# Shaping a minibinder against a DUF4440 protein

The target is a DUF4440 domain-containing protein from *Paramuricea clavata*.

Target sequence: MADVKAELQSRVAKLGECFVDKKPEEIINFYTDDCRVLPPGAPAVQGKEALKAFFGAMMKFVEKVDKVENNVLEIISMDGDLATSMNTDTTYDADGKIVVTNKSLTVWKKVDGLWQIHWTAWNGDKAAPTPA

Starting minibinder: GSLAKEFGFTDEELKEAVEELIEFFPADADVLKKFAEMAIDFDNFDEDDLEELAKNYDEGSLIGILLRQFLYYMKRFYLN

The predicted pose of the binder on its target:
């Protein structure tokens, strides 16, 4: 019997690979058509087209990263085709150094048998001051 | 040199990308314009200015990540 947490974990792992490959057109396929994304320090981004533009713009200025580790830590609630999870993600550069660690609250919606991100909000963990 | 040449797009595409970033981060428009001047033409690059700009952004800030990665790229691949 498949565990919903395992299904969500498989989805975020594949999403992480798409971020490494810098493919916003593939990334948006993990989201619902009417998704809402709440990034830190910016207004909400609504819908796949706006989200593609958002990730596309950010990725033109970001050096290639080596790995994005995504983890579903906990399913907070679940009701039919809706699930809410707490996730973390960690991005590593080509030298194996951590670039950023984030936590997120993600609402998933099952659409045509496939769990998709419907709403998500994330922000970075606080870290020690960066060396000069 | 320019960031556009390094990543395989035109100077116009780079300018359009900066304008898109400003639409998503309107409170950071002045910082993003300064970044663009340096990224479009590396003769405008000023390490001290960029470091000072980056100090205003926490580690998890999307703008902070952008500035620090540009700093890292310039120090590792261009200035050496």
């Amino acid at each position: 019997m498949a565990d919903v947490k395992a299904e969500l974990q498989s989805r975020v792992a594949k999403l992480g690979e798409c971020f490494v490959d810098k493919k916003p057109e593939e990334i948006i396929n993990f989201y619902t058509d009417d998704c809402r994304v709440l990034p830190p320090g910016a207004p909400a981004v609504q819908g796949k087209e706006a989200l593609k533009a958002f990730f596309g713009a950010m990725m033109k200025f970001v050096e290639k990263v080596d790995k994005v580790e995504n983890n579903v830590l906990e399913i907070i609630s679940m009701d039919g085709d809706l699930a809410t999870s707490m996730n973390t993600d960690t991005t590593y550069d080509a030298d194996g150094k951590i670039v950023v660690t984030n936590k997120s609250l993600t609402v998933w919606k099952k659409v045509d048998g496939l769990w998709q991100i419907h709403w998500t909000a994330w922000n970075g963990d606080k870290a020690a001051p960066t060396p000069a | 040199g320019s960031l556009a040449k390094e990543f395989g797009f035109t100077d116009e595409e780079l300018k359009e990308a900066v304008e898109e970033l400003i639409e998503f981060f309107p409170a950071d428009a002045d910082v993003l314009k300064k970044f663009a001047e340096m990224a479009i033409d590396f003769d405008n690059f000023d390490e001290d200015d960029l470091e000072e700009l980056a100090k205003n952004y926490d580690e998890g800030s999307l703008i902070g990540i952008l500035l620090r990665q540009f700093l890292y790229y310039m120090k590792r691949f261009y200035l050496n």

Every structure here, and every verdict on whether a mutation helps, hurts or preserves binding, is computed rather than measured.

## Helix 2 and the hydrophobic patch

What does A17V+F35W, in binder helices 2 and 3, do to the starting design? The pair is predicted to be damaging. Binder Ala17 and Phe35 both rest against target Phe61, and with larger side chains in their place the mutant has no reliable binding pose. Crowding around that ring is plausible, though either mutation could be responsible.

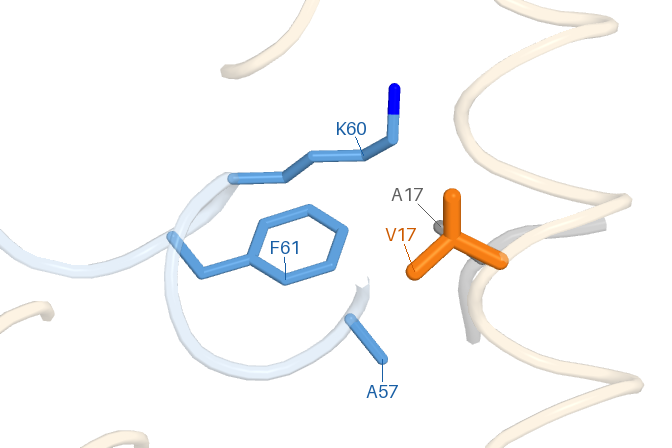
A17V near target Ala57, Lys60 and Phe61, with the old side chain in gray, the new one in orange and target residues in blue. The close-ups each come from a single predicted structure, whose polar contacts are dashed; the text goes by what most predictions agree on, which may be fewer bonds.

How about aromatic replacements in and just after helix 2, with L14F+E20F+F25Y? These too are predicted to be damaging. Originally, binder Leu14 meets target Phe61, binder Glu20 meets target Ala57, and binder Phe25 lies against target Gly41, Ala42, Phe54 and Met58. The mutant cannot be placed confidently. Its new rings may be too bulky, or the tyrosine hydroxyl may suit this nonpolar site poorly.

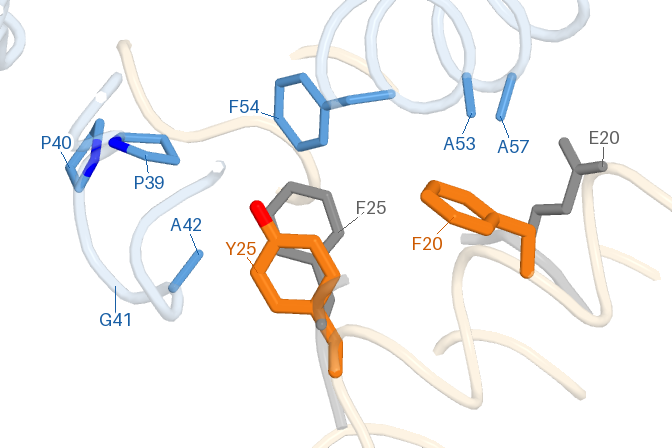
F25Y and E20F beside target Gly41, Ala42, Phe54 and Ala57.

What happens with F35S+E59D, in helix 3 and the loop before helix 5? The prediction is again damaging, with no dependable pose. Serine removes the binder ring that touches target Phe61, while aspartate shortens a side chain that only grazes target Val99, Val100, Asp125 and Ala127. Lost hydrophobic packing is a reasonable guess, but the two effects cannot be separated.

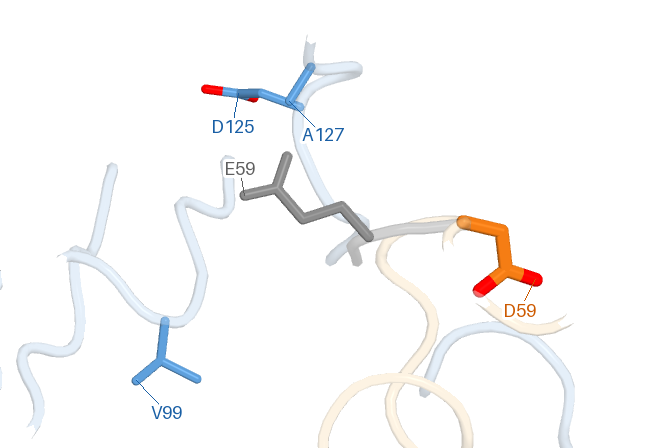
E59D overlaid on the starting pose, near target Val99, Asp125 and Ala127.

Can helix 2 and its adjoining loop take the more polar L21Q+F24Y+F25H? This mutant is predicted to be damaging. Binder Leu21 covers target Ala57, Met58 and Phe61, and binder Phe24 covers target Ala53 and Phe54. Together with binder Phe25, they form a greasy surface. Polar groups are costly to bury without partners, which may be why no convincing complex emerges.

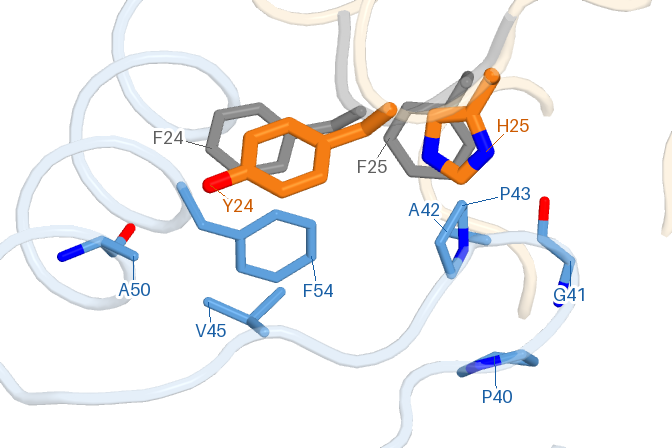
F24Y and F25H overlaid on the starting pose, near target Gly41, Ala42, Pro43 and Phe54.

Does L14W+E20L+F24Y, all in helix 2, fare differently? It is also predicted to be damaging, so the starting design remains the current lead. The mutations add bulk beside target Phe61, remove a charge beside target Ala57 and add a hydroxyl near target Phe54. With the resulting pose uncertain, the contacts cannot identify a culprit.

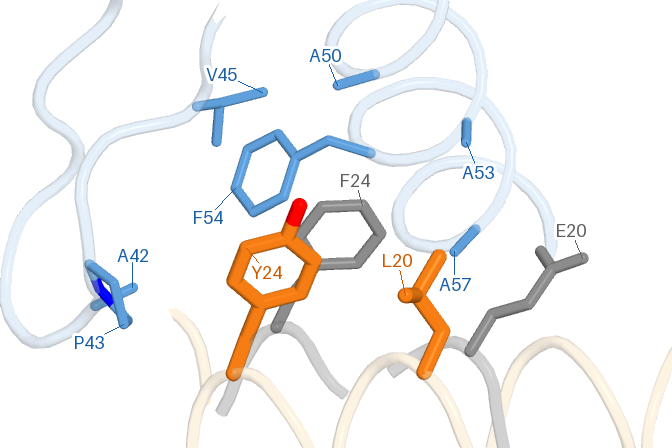
F24Y and E20L beside target Ala53, Phe54 and Ala57.

## Helices 2 and 5 around target Phe61

What comes of L21V+Q69R, with one mutation in each helix? The combination is predicted to be advantageous and becomes the current lead. Binder Val21 keeps leucine's contacts with target Ala57, Met58 and Phe61. Binder Gln69 only brushes the target, whereas Arg69 lies against target Val62 and Glu63, forms a salt bridge with the latter and hydrogen-bonds to the backbone of target Phe61.

Elsewhere, binder Phe7 gains contact with target Phe61 as binder Phe35 loses it, and binder Tyr73 gains a hydrogen bond to target Glu63. Arginine's reach and charge offer an appealing explanation, though neither mutation is tested alone.

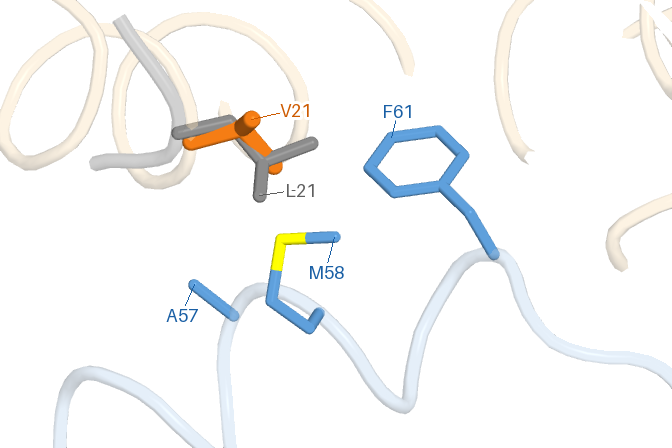
L21V against target Ala57, Met58 and Phe61.

Is there room for a charge in helix 2, through V18D? This single mutation is predicted to be severely damaging. Binder Val18 sits against target Phe61, and with aspartate there the binder has no credible pose. The likely cost is stripping water from a carboxylate to press it against a nonpolar ring.

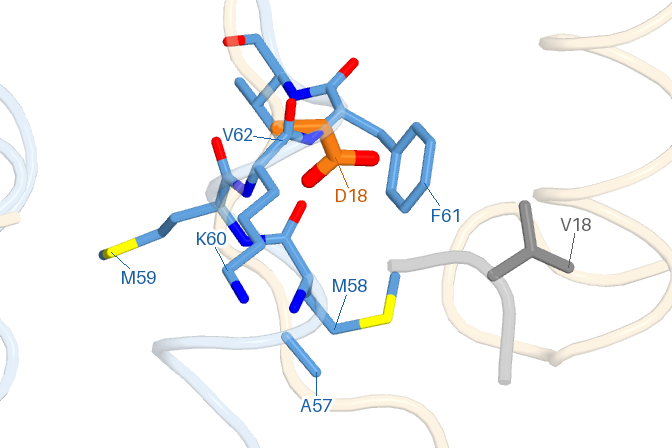
V18D overlaid on the current lead's pose, near target Met58, Lys60 and Phe61.

What does a ring in helix 5, L62F, bring? It is predicted to be advantageous and is carried forward. In the preceding lead, binder Leu62 touches target Pro40 and Phe54; phenylalanine instead meets target Met58 and Phe61. A broad ring probably fits well against methionine and another aromatic. The gain comes even though binder Arg69 loses contact with target Val62 and binder Tyr73 loses its hydrogen bond.

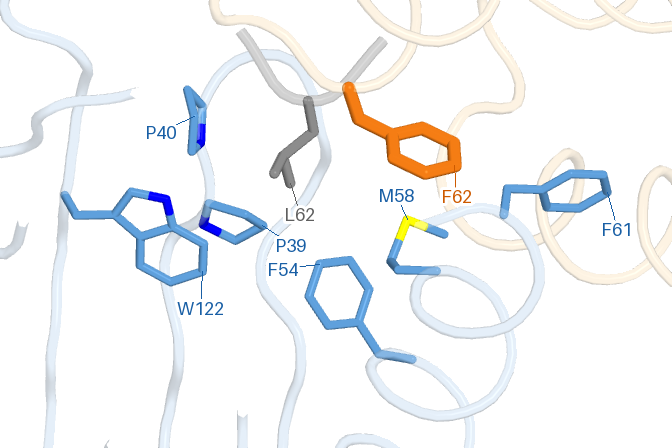
L62F among target Pro40, Phe54, Met58 and Phe61.

## Helix 5 and the surrounding loops

How does D49A+G60D+F70L, spanning helix 4 to helix 5, perform? Predicted to be advantageous, it becomes the current lead. Binder Gly60 hardly reaches target Val100, but aspartate rests against both that residue and target Lys126, whose positive charge may suit it. Binder positions 49 and 70 make no steady target contact before or after, though they could contribute indirectly. Binder Phe9 also takes over from Phe7 against target Phe61.

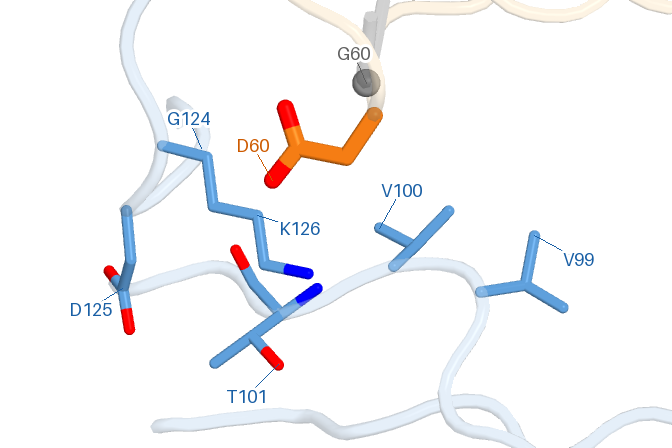
G60D near target Val100, Thr101 and Lys126.

What if D28Y+R69M removes two charges, one in the loop after helix 2 and one in helix 5? The result is predicted to be highly damaging, and no trustworthy pose remains. Binder Asp28 only skims target Gly41, while binder Arg69 forms a salt bridge with target Glu63 that methionine cannot make. That loss is a likely cause, although the new tyrosine may contribute.

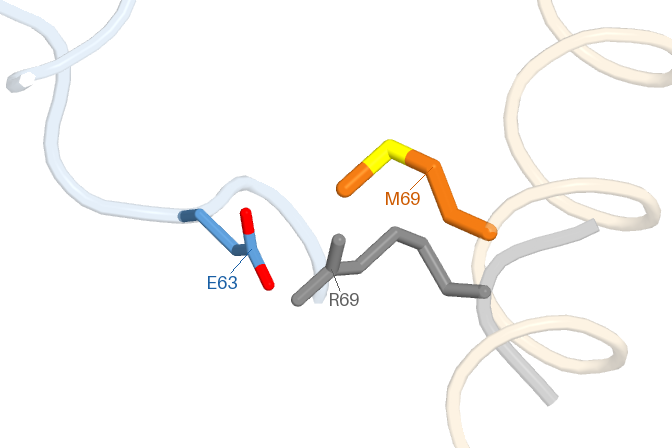
R69M overlaid on the current lead's pose, beside target Glu63.

Where does F42P+I65L, in a loop and helix 5, take the design? It is predicted to be advantageous, and both mutations stay. Binder Ile65 makes only glancing contact with target Val99 and Val100, whereas leucine, branching farther from the backbone, settles against target Val99. Binder position 42 has no steady target contact in either form, but proline might help by stiffening its loop.

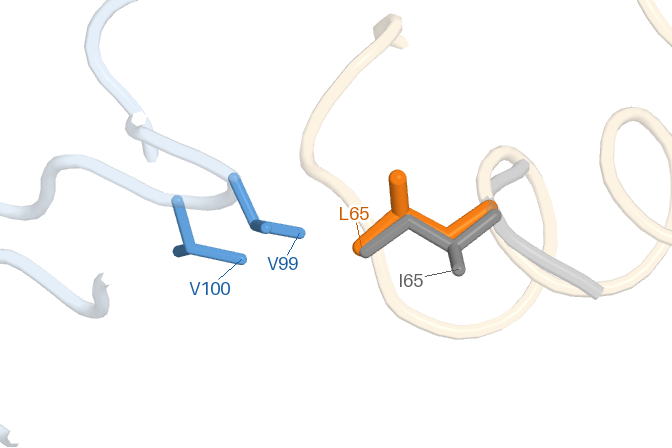
I65L beside target Val99 and Val100.

Can smaller side chains serve in helices 2 and 5, as in E20D+F62I? This pair is predicted to be strongly damaging. Binder Asp20 preserves the salt bridge that glutamate now makes with target Lys60, and also touches target Ala57. Binder Ile62 keeps target Met58 but loses target Phe61. Nearby, binder Glu59 loses target Lys126 and Pro129, and binder Asp60 loses a hydrogen bond to the backbone of target Asp125. Given the earlier L62F result, the missing ring is the stronger suspect.

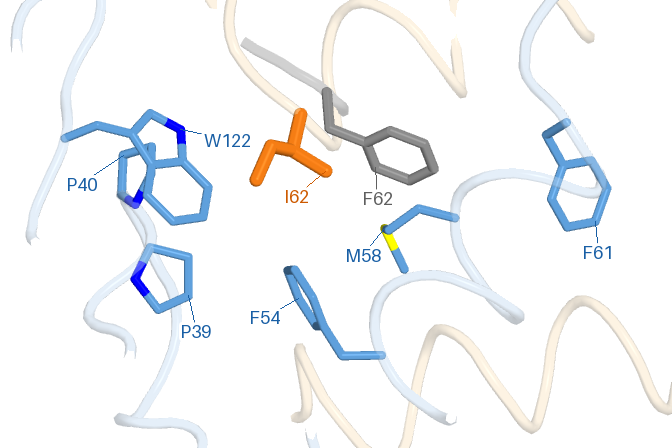
F62I among target Phe54, Met58 and Phe61.

## The loop before helix 5 and the helix's far end

What follows from replacing two tyrosines, with Y57L+Y73F? The mutant is predicted to be severely damaging. Binder Tyr57 lightly touches target Ala128 and Pro129, while leucine makes no lasting contact. Binder Tyr73, which hydrogen-bonds to target Glu63 again in the current lead, can only lean against it as phenylalanine.

The pose also shifts. Binder Val21 and Leu70 gain contacts with target Met58 and Phe61, but binder Phe9, Phe24 and Pro26 lose theirs with target Phe61, Ala57 and Pro43, respectively. One or both tyrosines may help set the binder's orientation.

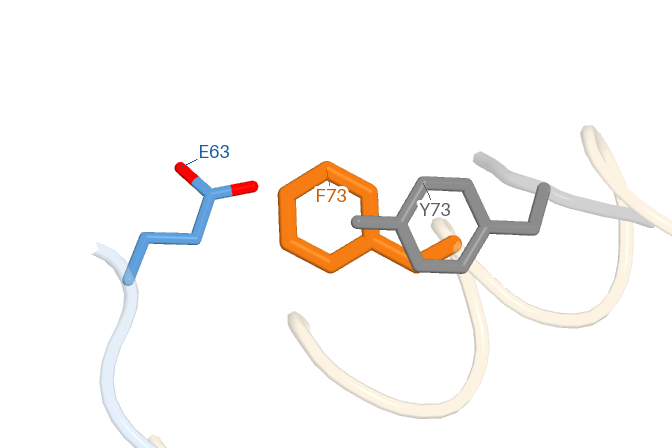
Y73F beside target Glu63.

What about positive charges at those sites and an extra loop hydroxyl, in F9Y+Y57K+Y73R? This is likewise predicted to be highly damaging. The mutations alter binder Phe9, which rests on target Lys60 and Phe61, along with both tyrosines. Arginine could in principle pair with target Glu63, but there is no reliable pose to show whether it does or to explain the loss.

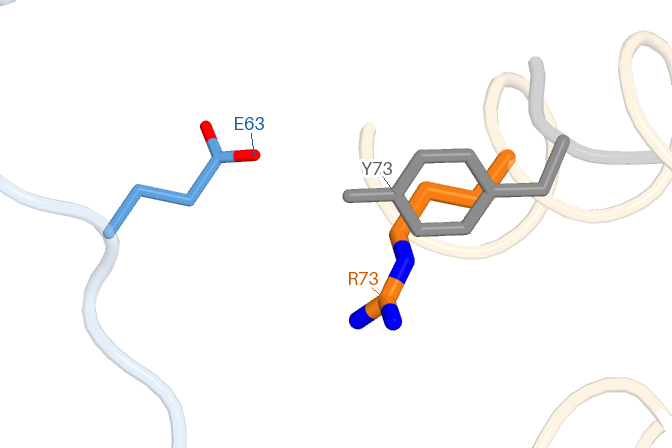
Y73R overlaid on the current lead's pose, near target Glu63.

Does the loop accept an aromatic ring through E59F? The swap is predicted to be severely damaging. Binder Glu59 lies against target Lys126 and Pro129, whereas phenylalanine meets target Ala128. Binder Asp58 loses its contact with target Ala127 and its hydrogen bond to the backbone of target Ala128, and binder Phe24 loses target Ala57. The ring seems to unsettle the loop while removing a charge suited to the nearby lysine.

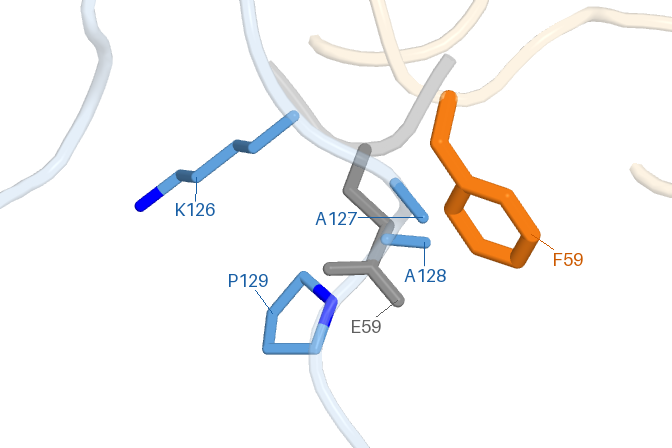
E59F near target Lys126, Ala127, Ala128 and Pro129.

How much does it matter if M74G removes a side chain from helix 5? It is predicted to be tolerated, with essentially no change, and the current lead stays as it is. Neither residue makes steady contact with the target. Binder Phe25 loses its contact with target Phe54, at little apparent cost.

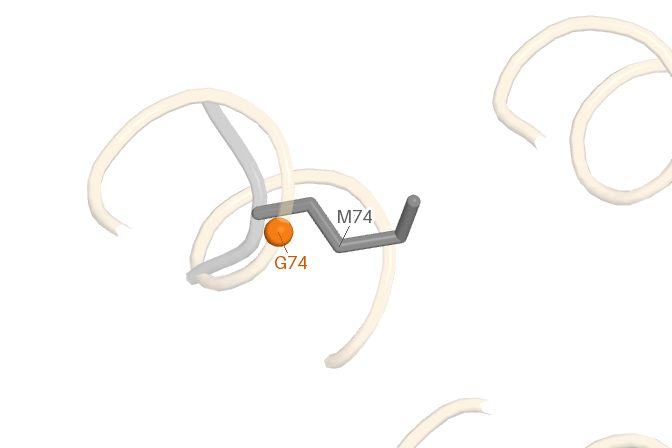
M74G in the binder, with no target residue close enough to be drawn.

And when that mutation joins changes in helix 4 and the loop, as A54I+D58V+M74G? The trio is predicted to be advantageous and becomes the current lead. Binder Asp58 touches target Lys126 and Ala127 and hydrogen-bonds to the backbone of target Ala128; valine instead nestles against target Lys126 and Ala128.

Binder Glu59 gives up target Pro129 and gains a salt bridge with target Lys126. Binder Asp60 trades hydrogen bonds to the backbone of target Asp125 and Lys126 for one to that of target Thr101. Binder positions 54 and 74 have no steady target contact. Since M74G alone is neutral, one or both of the other mutations probably help reseat the loop.

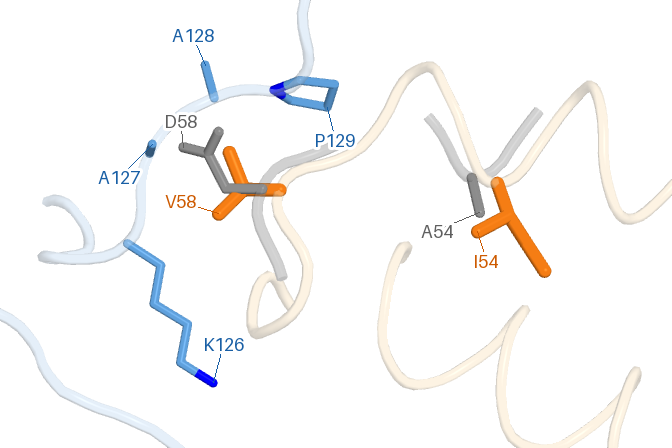
D58V and A54I, with target Lys126, Ala127, Ala128 and Pro129.

## The whole interface

The best design carries L21V+F42P+D49A+A54I+D58V+G60D+L62F+I65L+Q69R+F70L+M74G. Together these are predicted to be highly advantageous over the start, and the interface is modelled with confidence.

Final sequence: GSLAKEFGFTDEELKEAVEEVIEFFPADADVLKKFAEMAIDPDNFDEDALEELIKNYVEDSFIGLLLRRLLYYGKRFYLN

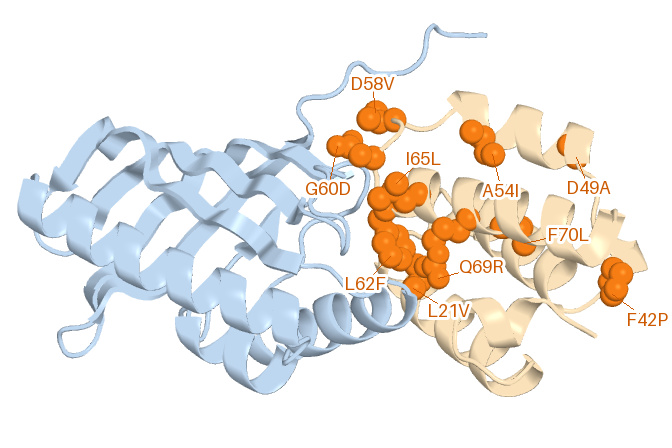
The final complex, with the target in pale blue, the binder in pale orange and side chains that differ from the start as orange spheres.

The predictions favor a closely fitted hydrophobic cradle for target Phe61, built from binder Phe9, Leu14, Ala17, Val18, Val21, Phe35, Phe62 and Leu66. Single mutations most clearly support a nonpolar side chain at binder position 18 and an aromatic ring at 62. Binder Phe24, Phe25 and Pro26 extend this surface over target Phe54, Met58 and the loop from Gly41 to Pro43.

Around the cradle, the predictions favor complementary polar groups: binder Arg69 for target Glu63, binder Glu20 for target Lys60, binder Glu59 for target Lys126, and binder Asp60 for the backbone of target Thr101. Binder Val58 adds compact packing beside target Ala128.

They argue against a negative charge at binder position 18 and a ring at 59. With less certainty, because these mutations come in groups, they also disfavor extra bulk along helix 2, polar groups at binder positions 21, 24, 25 and 35, and replacing binder Tyr57, Arg69 or Tyr73.